# Side-chain swaps in a nanobody against UPF0102 protein OMM_06521

Target, UPF0102 protein OMM_06521 from Desulfobacterales (possibly one domain of it): MKDKRHQLGKDSETLAVNYLLENGYTIIQRNFRTKGGEIDIIARENNTLVFVEVKSRTSTRYGHALQSLTHRQKKRLTKTALMYLHQHQMKNQSARFDVVAIQKKQYTGTDIRLIKNAFEIMS

Starting nanobody (VHH): QVQLVETGGGLVQPGGSLKLSCAASGSTISSYYTGWYRQAPGKQRELVATMYGGRIRFSEDSVKGRFTISRDNAKNTVYLQMNSLKPEDTAVYYCNAQRVGDDVDNYWGQGTQVTVSS

Predicted starting complex, target first:
Amino acid sequence: MKDKRHQLGKDSETLAVNYLLENGYTIIQRNFRTKGGEIDIIARENNTLVFVEVKSRTSTRYGHALQSLTHRQKKRLTKTALMYLHQHQMKNQSARFDVVAIQKKQYTGTDIRLIKNAFEIMS
Amino acid sequence: QVQLVETGGGLVQPGGSLKLSCAASGSTISSYYTGWYRQAPGKQRELVATMYGGRIRFSEDSVKGRFTISRDNAKNTVYLQMNSLKPEDTAVYYCNAQRVGDDVDNYWGQGTQVTVSS
């Protein structure tokens, strides 16, 4: 039986990719994984490398997908991003984290928000 | 695997028009997000316009009123029609094509120079 949670996650990530493309980003890579973490999307806006986290939630009557990342999550993402920069010899590359927040509403479609520079990469 | 070649740049007076072409080879361009970017000397590359299927986006309203993006599937070519050109439109114009599935296909042309004389 196909895992519906896997398919829902892939659908949300595809929505995020399409949204980023429509907003002038170019996509470099998806699903960069290390033992310590994963980055959903790596993209570029102009000369800036952008690490993108996709957050999604099926809406209840009162819920939002805009919840802040925890300190632990930010730390894990930062370490993973620094590993990417190291592996690609991009020490002097301008870089940031963005969040694509997706809220799927039961009757009114999907709300997508792009939060640029959602937190800073620790140097 | 995909090659993009921009043509149609040149020198033009303010108020003039140019039509840029981005000819693609190696794959069918209609399955890609396509776009035009530009880079003026000493500046960052910036979005001008994108197209996917019937959806078109422009970077700003002043470009939207003057520029048109289109595609000819038979010629495998994307166009940027630029009207009412201004000196601030002077830049190298680049074509981009992306298709994002499990793998990322992301291709750039070498660019074509547009110069609007003052």

The site spanned a target helix (V17 to N23), a short loop (G24, Y25) and a strand (T26 to R30). The binder's CDR1 and CDR2 initially met the helix, its framework touched the loop and the start of the strand, and CDR3 lay along the strand.

All structures and effects on binding here came from prediction, and none was measured. Numbering runs sequentially along each chain rather than following an antibody scheme, and residues are the binder's unless marked as the target's. Each mutant was made from, and compared with, the current lead, at first the starting nanobody.

## 1. T50V and Q98F

Under T50V and Q98F, the interface was predicted to become far weaker, and the mutant was dropped. No reliable binding pose emerged. T50 in CDR2 had only grazed target L21 and E22, whereas Q98 in CDR3 had hydrogen-bonded to the backbone of target Y25 and I27. Phenylalanine is bulkier and cannot make those bonds, so Q98F was the likelier cause.

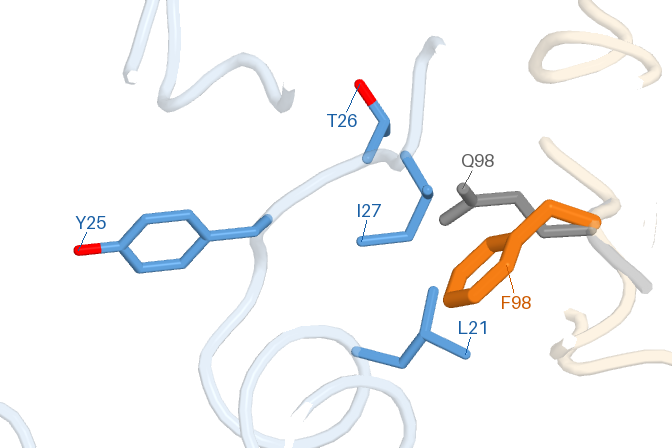
Q98F overlaid on the earlier pose near target L21, Y25, T26 and I27, with the old side chain gray, the new one orange and the target's residues blue. Here and below, any dashes link polar atoms that lie close in one sampled model; only those that persist from model to model count as bonds in the text.

## 2. T50V and V104I

Introducing T50V and V104I raised the predicted affinity, and this mutant became the current lead. V50 grazed the helix as threonine had. In CDR3, the longer I104 kept valine's contact with target I27 and traded target I28 for Q29, perhaps fitting the strand better.

Elsewhere, Y33 gained a hydrogen bond to target E22 and Q44 met target N46, while R55 lost its salt bridge to target E22 and R57 its bond to that residue's backbone. Neither swap could be credited alone, but V50 was evidently tolerable, which pointed again to Q98F in mutant 1.

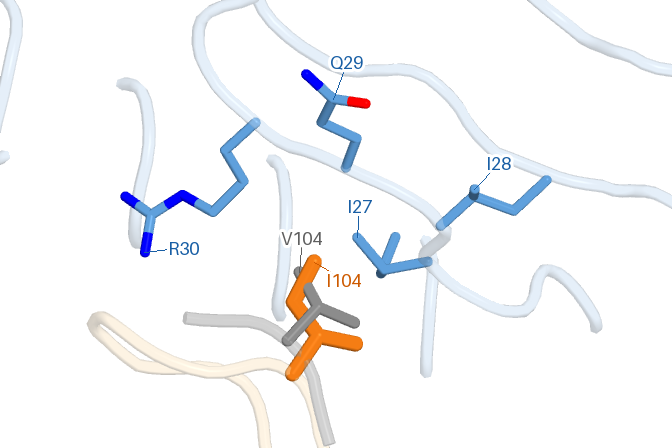
V104I beside target I27, I28, Q29 and R30.

## 3. F58L and I104S

F58L and I104S rendered the binder far less potent at binding in the prediction, and both were discarded. The model could not place the mutant with confidence. F58 in CDR2 had merely brushed target E22, but I104 had rested against target I27 and Q29. A small, polar serine probably left that patch poorly covered.

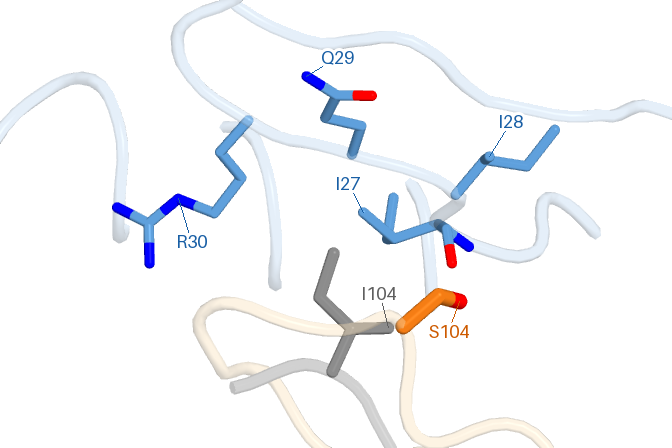
I104S overlaid on the earlier pose near target I27, I28, Q29 and R30.

## 4. Y33F and F58Y

With Y33F and F58Y, the modelled interface became weaker, so the current lead stood. In CDR1, F33 still lay against target N18 and L21 but, lacking tyrosine's hydroxyl, lost the hydrogen bond and contact with target E22. The hydroxyl added at 58 found no bond to the target. The loss at 33 seemed the better explanation.

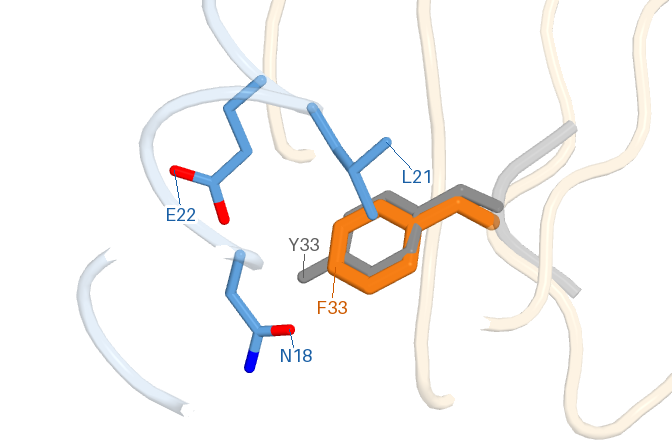
Y33F beside target N18, L21 and E22.

## 5. Y33R and Y52F

Bringing in Y33R and Y52F raised the computed affinity, and both were carried forward. R33 gave up tyrosine's contacts with target N18 and E22, stayed against target L21, and hydrogen-bonded to the backbone of target L21 and Y25. Arginine's long reach and donor groups suit the carbonyls exposed where a helix ends. In CDR2, Y52 had made no lasting contact, but F52 covered target N18, L21 and E22, taking over the surface Y33 had left. The swaps may therefore have worked together.

Y37 and L47 gained bonds to target G24 and N46 respectively, and V50 settled against target G24. Q44 left target N46, R57 left target E22, and Q98 lost its bond to target Y25.

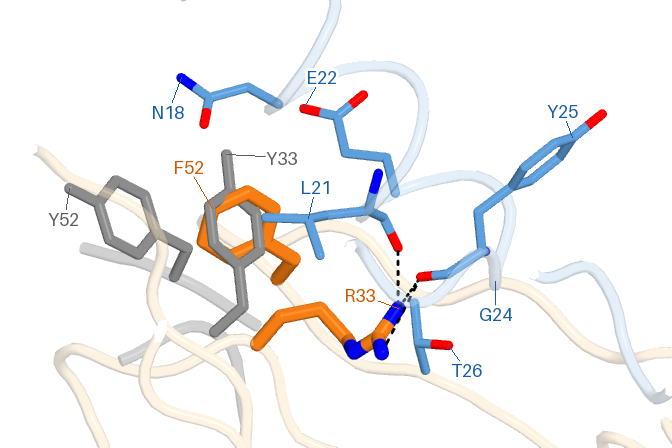
Y33R and Y52F beside target N18, L21, E22, G24, Y25 and T26.

## 6. Q98W and I104V

Q98W and I104V made the binder a far poorer predicted partner, and neither was kept. No dependable complex formed. Q98 had fitted against target L21, T26 and I27 while bonding to the last one's backbone, a space probably too tight for tryptophan. Valine at 104 had been workable in the starting design, so suspicion fell mainly on another aromatic at 98.

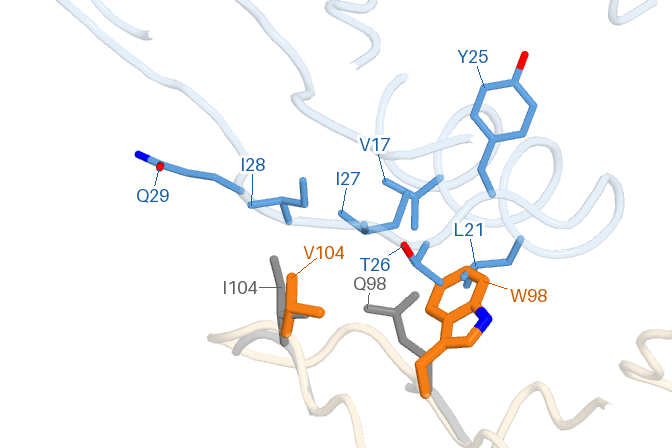
Q98W and I104V overlaid on the earlier pose near target L21, T26, I27, I28 and Q29.

## 7. V100D and G101I

Under these CDR3 swaps, V100D and G101I, the interface was expected to be far weaker, and the mutant was set aside. Its pose was too uncertain to read. V100 had nestled against target V17, L21 and I27, a hydrophobic patch where burying aspartate would be costly. G101 had bonded through its backbone to target R30, and a branched isoleucine may have disturbed that geometry.

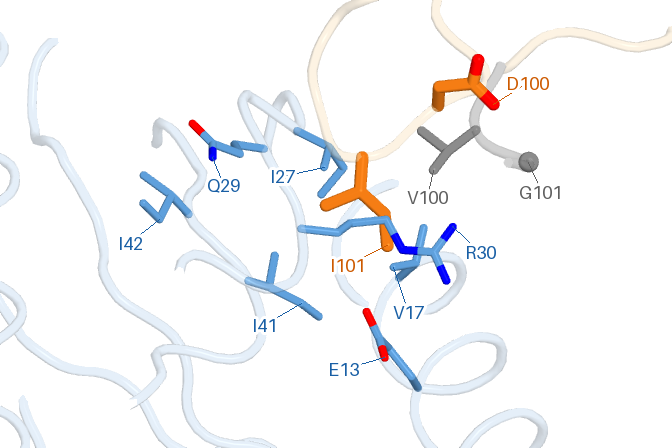
V100D and G101I overlaid on the earlier pose near target V17, I27, Q29 and R30.

## 8. F52L and D102T

Introducing F52L and D102T kept the predicted affinity about the same, and the current lead was retained. L52 touched target E22 but no longer target N18 or L21. Position 102 in CDR3 made no consistent contact with either side chain. The contacts did not explain why the smaller footprint cost so little, but the ring at 52 appeared dispensable here.

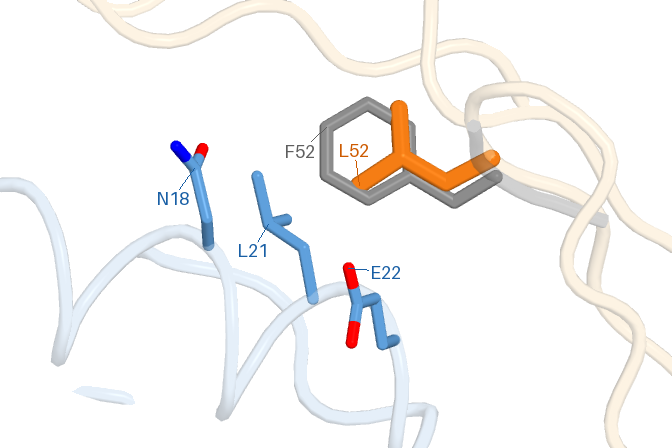
F52L beside target N18, L21 and E22.

## 9. N96S and V100T

N96S and V100T left the binder far less potent in the model, and both were rejected. In CDR3, S96 lost asparagine's faint contact with target T26, while T100 kept target V17 and I27 but lost L21. Threonine has nearly valine's shape, with a hydroxyl replacing a methyl, so polarity in the hydrophobic patch was a plausible cause. N96 may also have supported the loop.

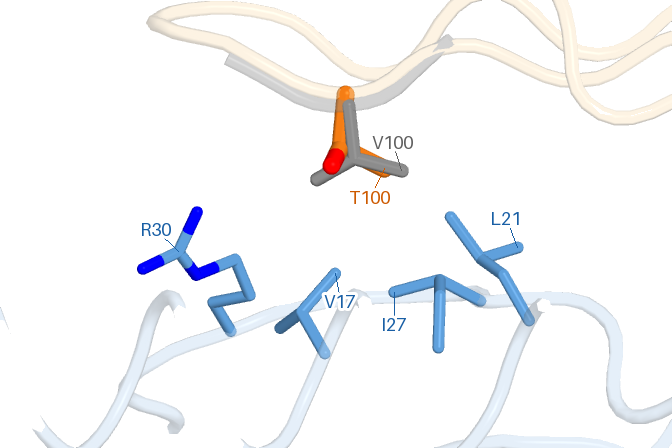
V100T beside target V17, L21, I27 and R30.

## 10. F52V and I104P

With F52V and I104P, the computed interface became far weaker, and the current lead stayed. The mutant found no convincing position on the target. Valine may have been too short to reach the helix that F52 had covered. Proline removed the isoleucine lying against target I27 and Q29 and would also constrain the CDR3 backbone. Either could have been responsible.

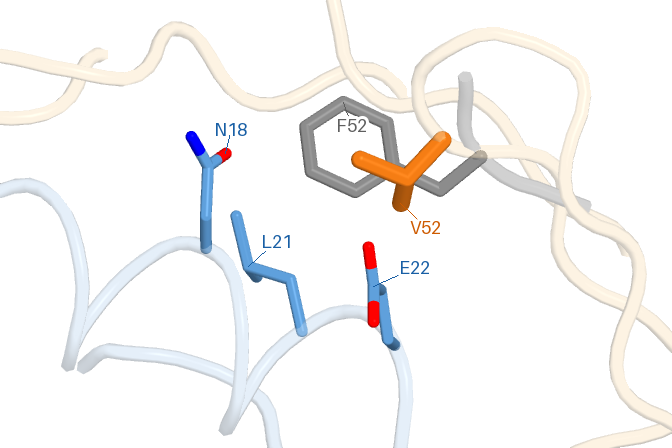
F52V beside target N18, L21 and E22.

## 11. G53K and R57K

Adding G53K and R57K in CDR2 raised the expected affinity, making this mutant the current lead. K53 just reached target N18, where glycine had made no lasting contact. K57 preserved arginine's hydrogen bond and contact with target N23 but no longer sat near the like charge of target K116, which may have eased repulsion.

R33 gained a bond to the backbone of target G24, while Y37 and V50 lost their respective bond and contact there. The share due to each swap remained unknown.

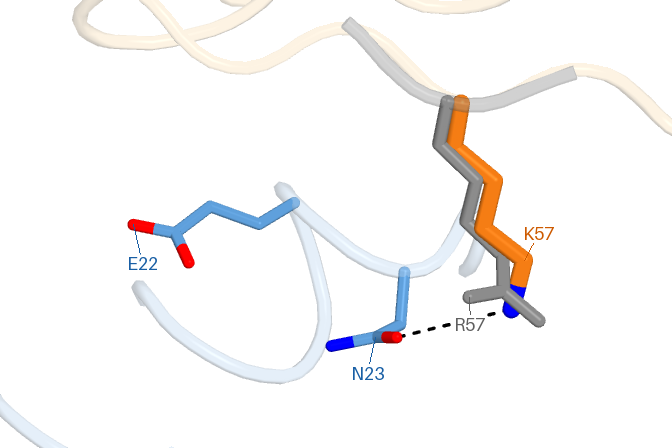
R57K beside target E22 and N23.

## 12. F52L and V100R

F52L and V100R sharply reduced the predicted binding potency, and the mutant was dropped. The model offered no trustworthy pose. Because F52L had been tolerated in mutant 8, V100R was the stronger suspect. It put a long, charged side chain where valine had met target V17, L21 and I27, with the positive target R30 nearby.

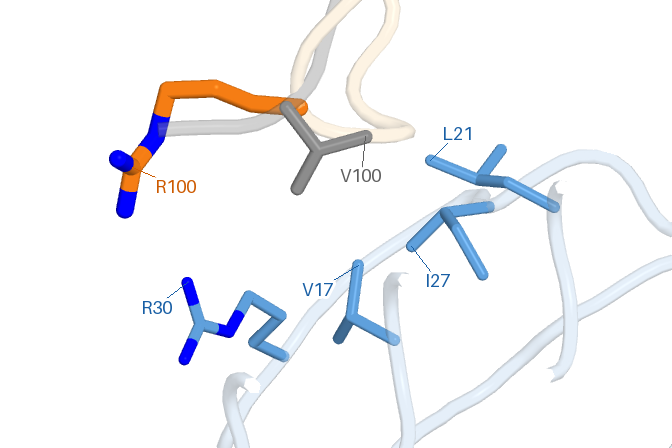
V100R overlaid on the earlier pose near target V17, L21, I27 and R30.

## 13. R33I and R55H

Under R33I and R55H, the interface was predicted to weaken greatly, so neither was kept. The binder's placement became uncertain. Isoleucine could not replace the bonds from R33 to the backbone of target L21, G24 and Y25. In CDR2, a shorter, mostly neutral histidine may also have suited target E22 less well than R55 had.

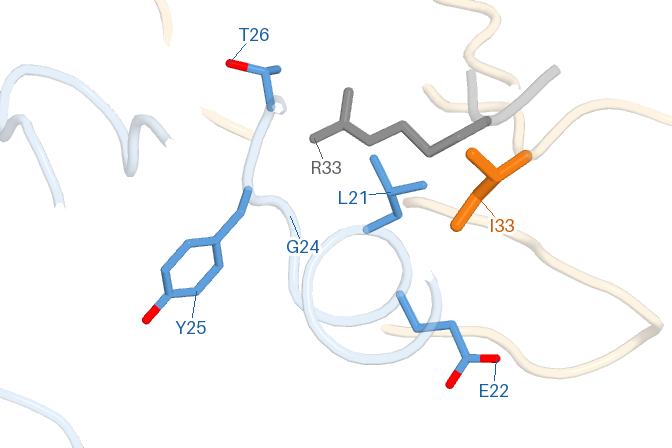
R33I beside target L21, E22, G24, Y25 and T26.

## 14. V100I and I104M

Introducing V100I and I104M greatly lowered the modelled affinity, leaving the current lead in place. No well-defined pose remained, although both swaps were hydrophobic. An extra carbon at 100 may have crowded target V17, L21 and I27, or flexible methionine may have fitted target I27, I28 and Q29 less well than isoleucine. Hydrophobicity alone was apparently not enough.

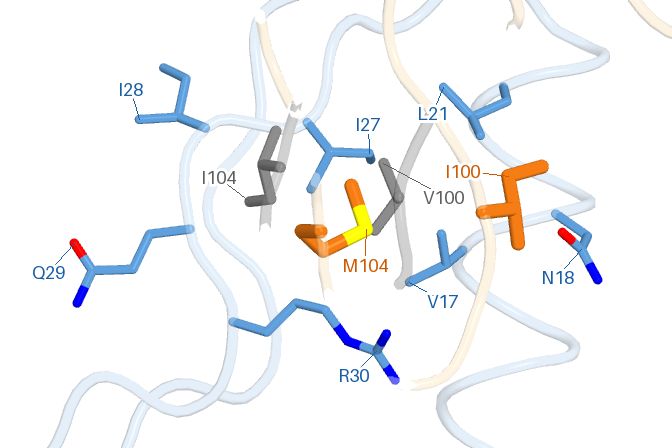
V100I and I104M beside target V17, L21, I27, I28 and Q29.

## 15. F52M and I104L

F52M and I104L rendered the binder far less potent by prediction, and both were discarded. The complex could not be modelled reliably. Methionine replaced the ring over target N18, L21 and E22, while leucine moved the branch point of the side chain against the strand. Since position 52 had once accepted leucine, the shape at 104 may have mattered more, though neither swap was tested alone.

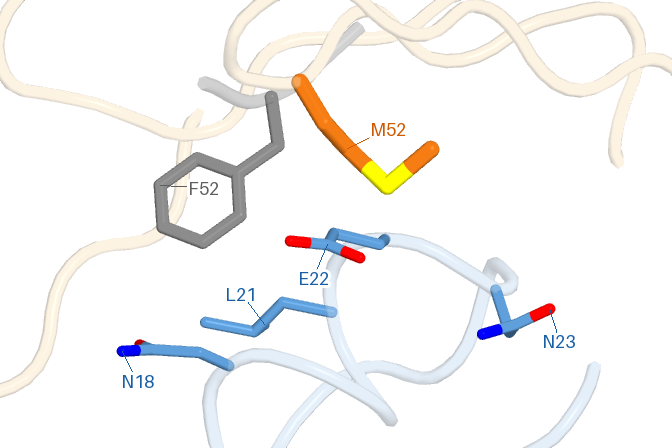
F52M overlaid on the earlier pose near target N18, L21, E22 and N23.

## 16. K57Y and G101A

With K57Y and G101A, the predicted interface became neither clearly stronger nor weaker, and the current lead was kept. Y57 lost lysine's hydrogen bond to target N23 but lay against both target N23 and G24, perhaps an even trade. A101 retained the backbone bond to target R30, suggesting room for a methyl group.

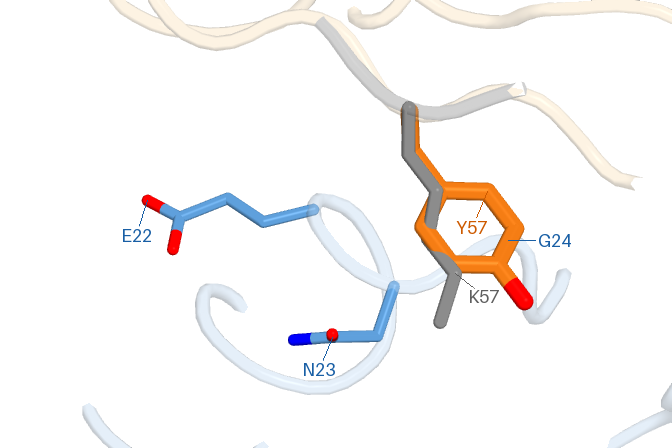
K57Y beside target E22, N23 and G24.

## The resulting design

Mutant 11 was the best overall, carrying Y33R, T50V, Y52F, G53K, R57K and V104I. It was predicted to bind far better than the starting nanobody, with moderate confidence in the interface.

Final sequence: QVQLVETGGGLVQPGGSLKLSCAASGSTISSYRTGWYRQAPGKQRELVAVMFKGRIKFSEDSVKGRFTISRDNAKNTVYLQMNSLKPEDTAVYYCNAQRVGDDIDNYWGQGTQVTVSS

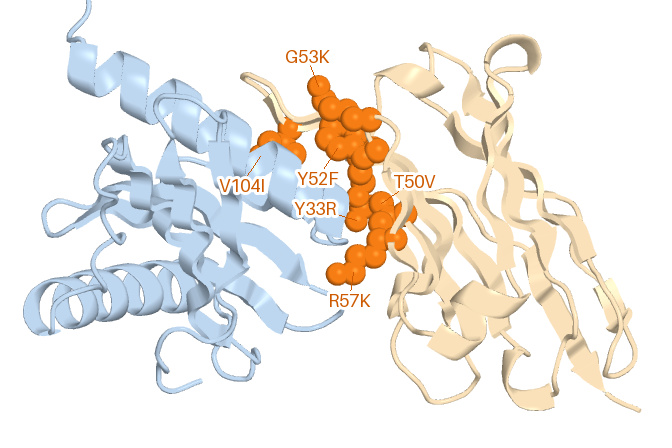
The whole final complex, with the target pale blue, the binder pale orange and the side chains that differ from the start as orange spheres.

## What the target wanted from a binder

Every swap was tested in a pair, so these preferences are inferences. Along the strand, the predictions favored a closely fitted CDR3: glutamine at 98 to bond with the backbone of target I27, valine at 100 against target V17, L21 and I27, glycine or alanine at 101 beside target R30, and isoleucine at 104 over target I27 to Q29.

At the helix, they favored a long hydrogen-bond donor, arginine, at 33 and phenylalanine at 52, although leucine there was tolerated once. The best design also had K53 near target N18, R55 against target E22, and framework Q44 and L47 bonded to target N47 and N46. Position 57 accepted lysine or tyrosine against target N23.

The predictions argued against aromatics at 98, polar, charged or larger residues at 100, a bulky residue at 101, and loss of hydrogen bonding at 33. At 104, serine, proline, methionine and even leucine appeared only in mutants predicted to bind far worse.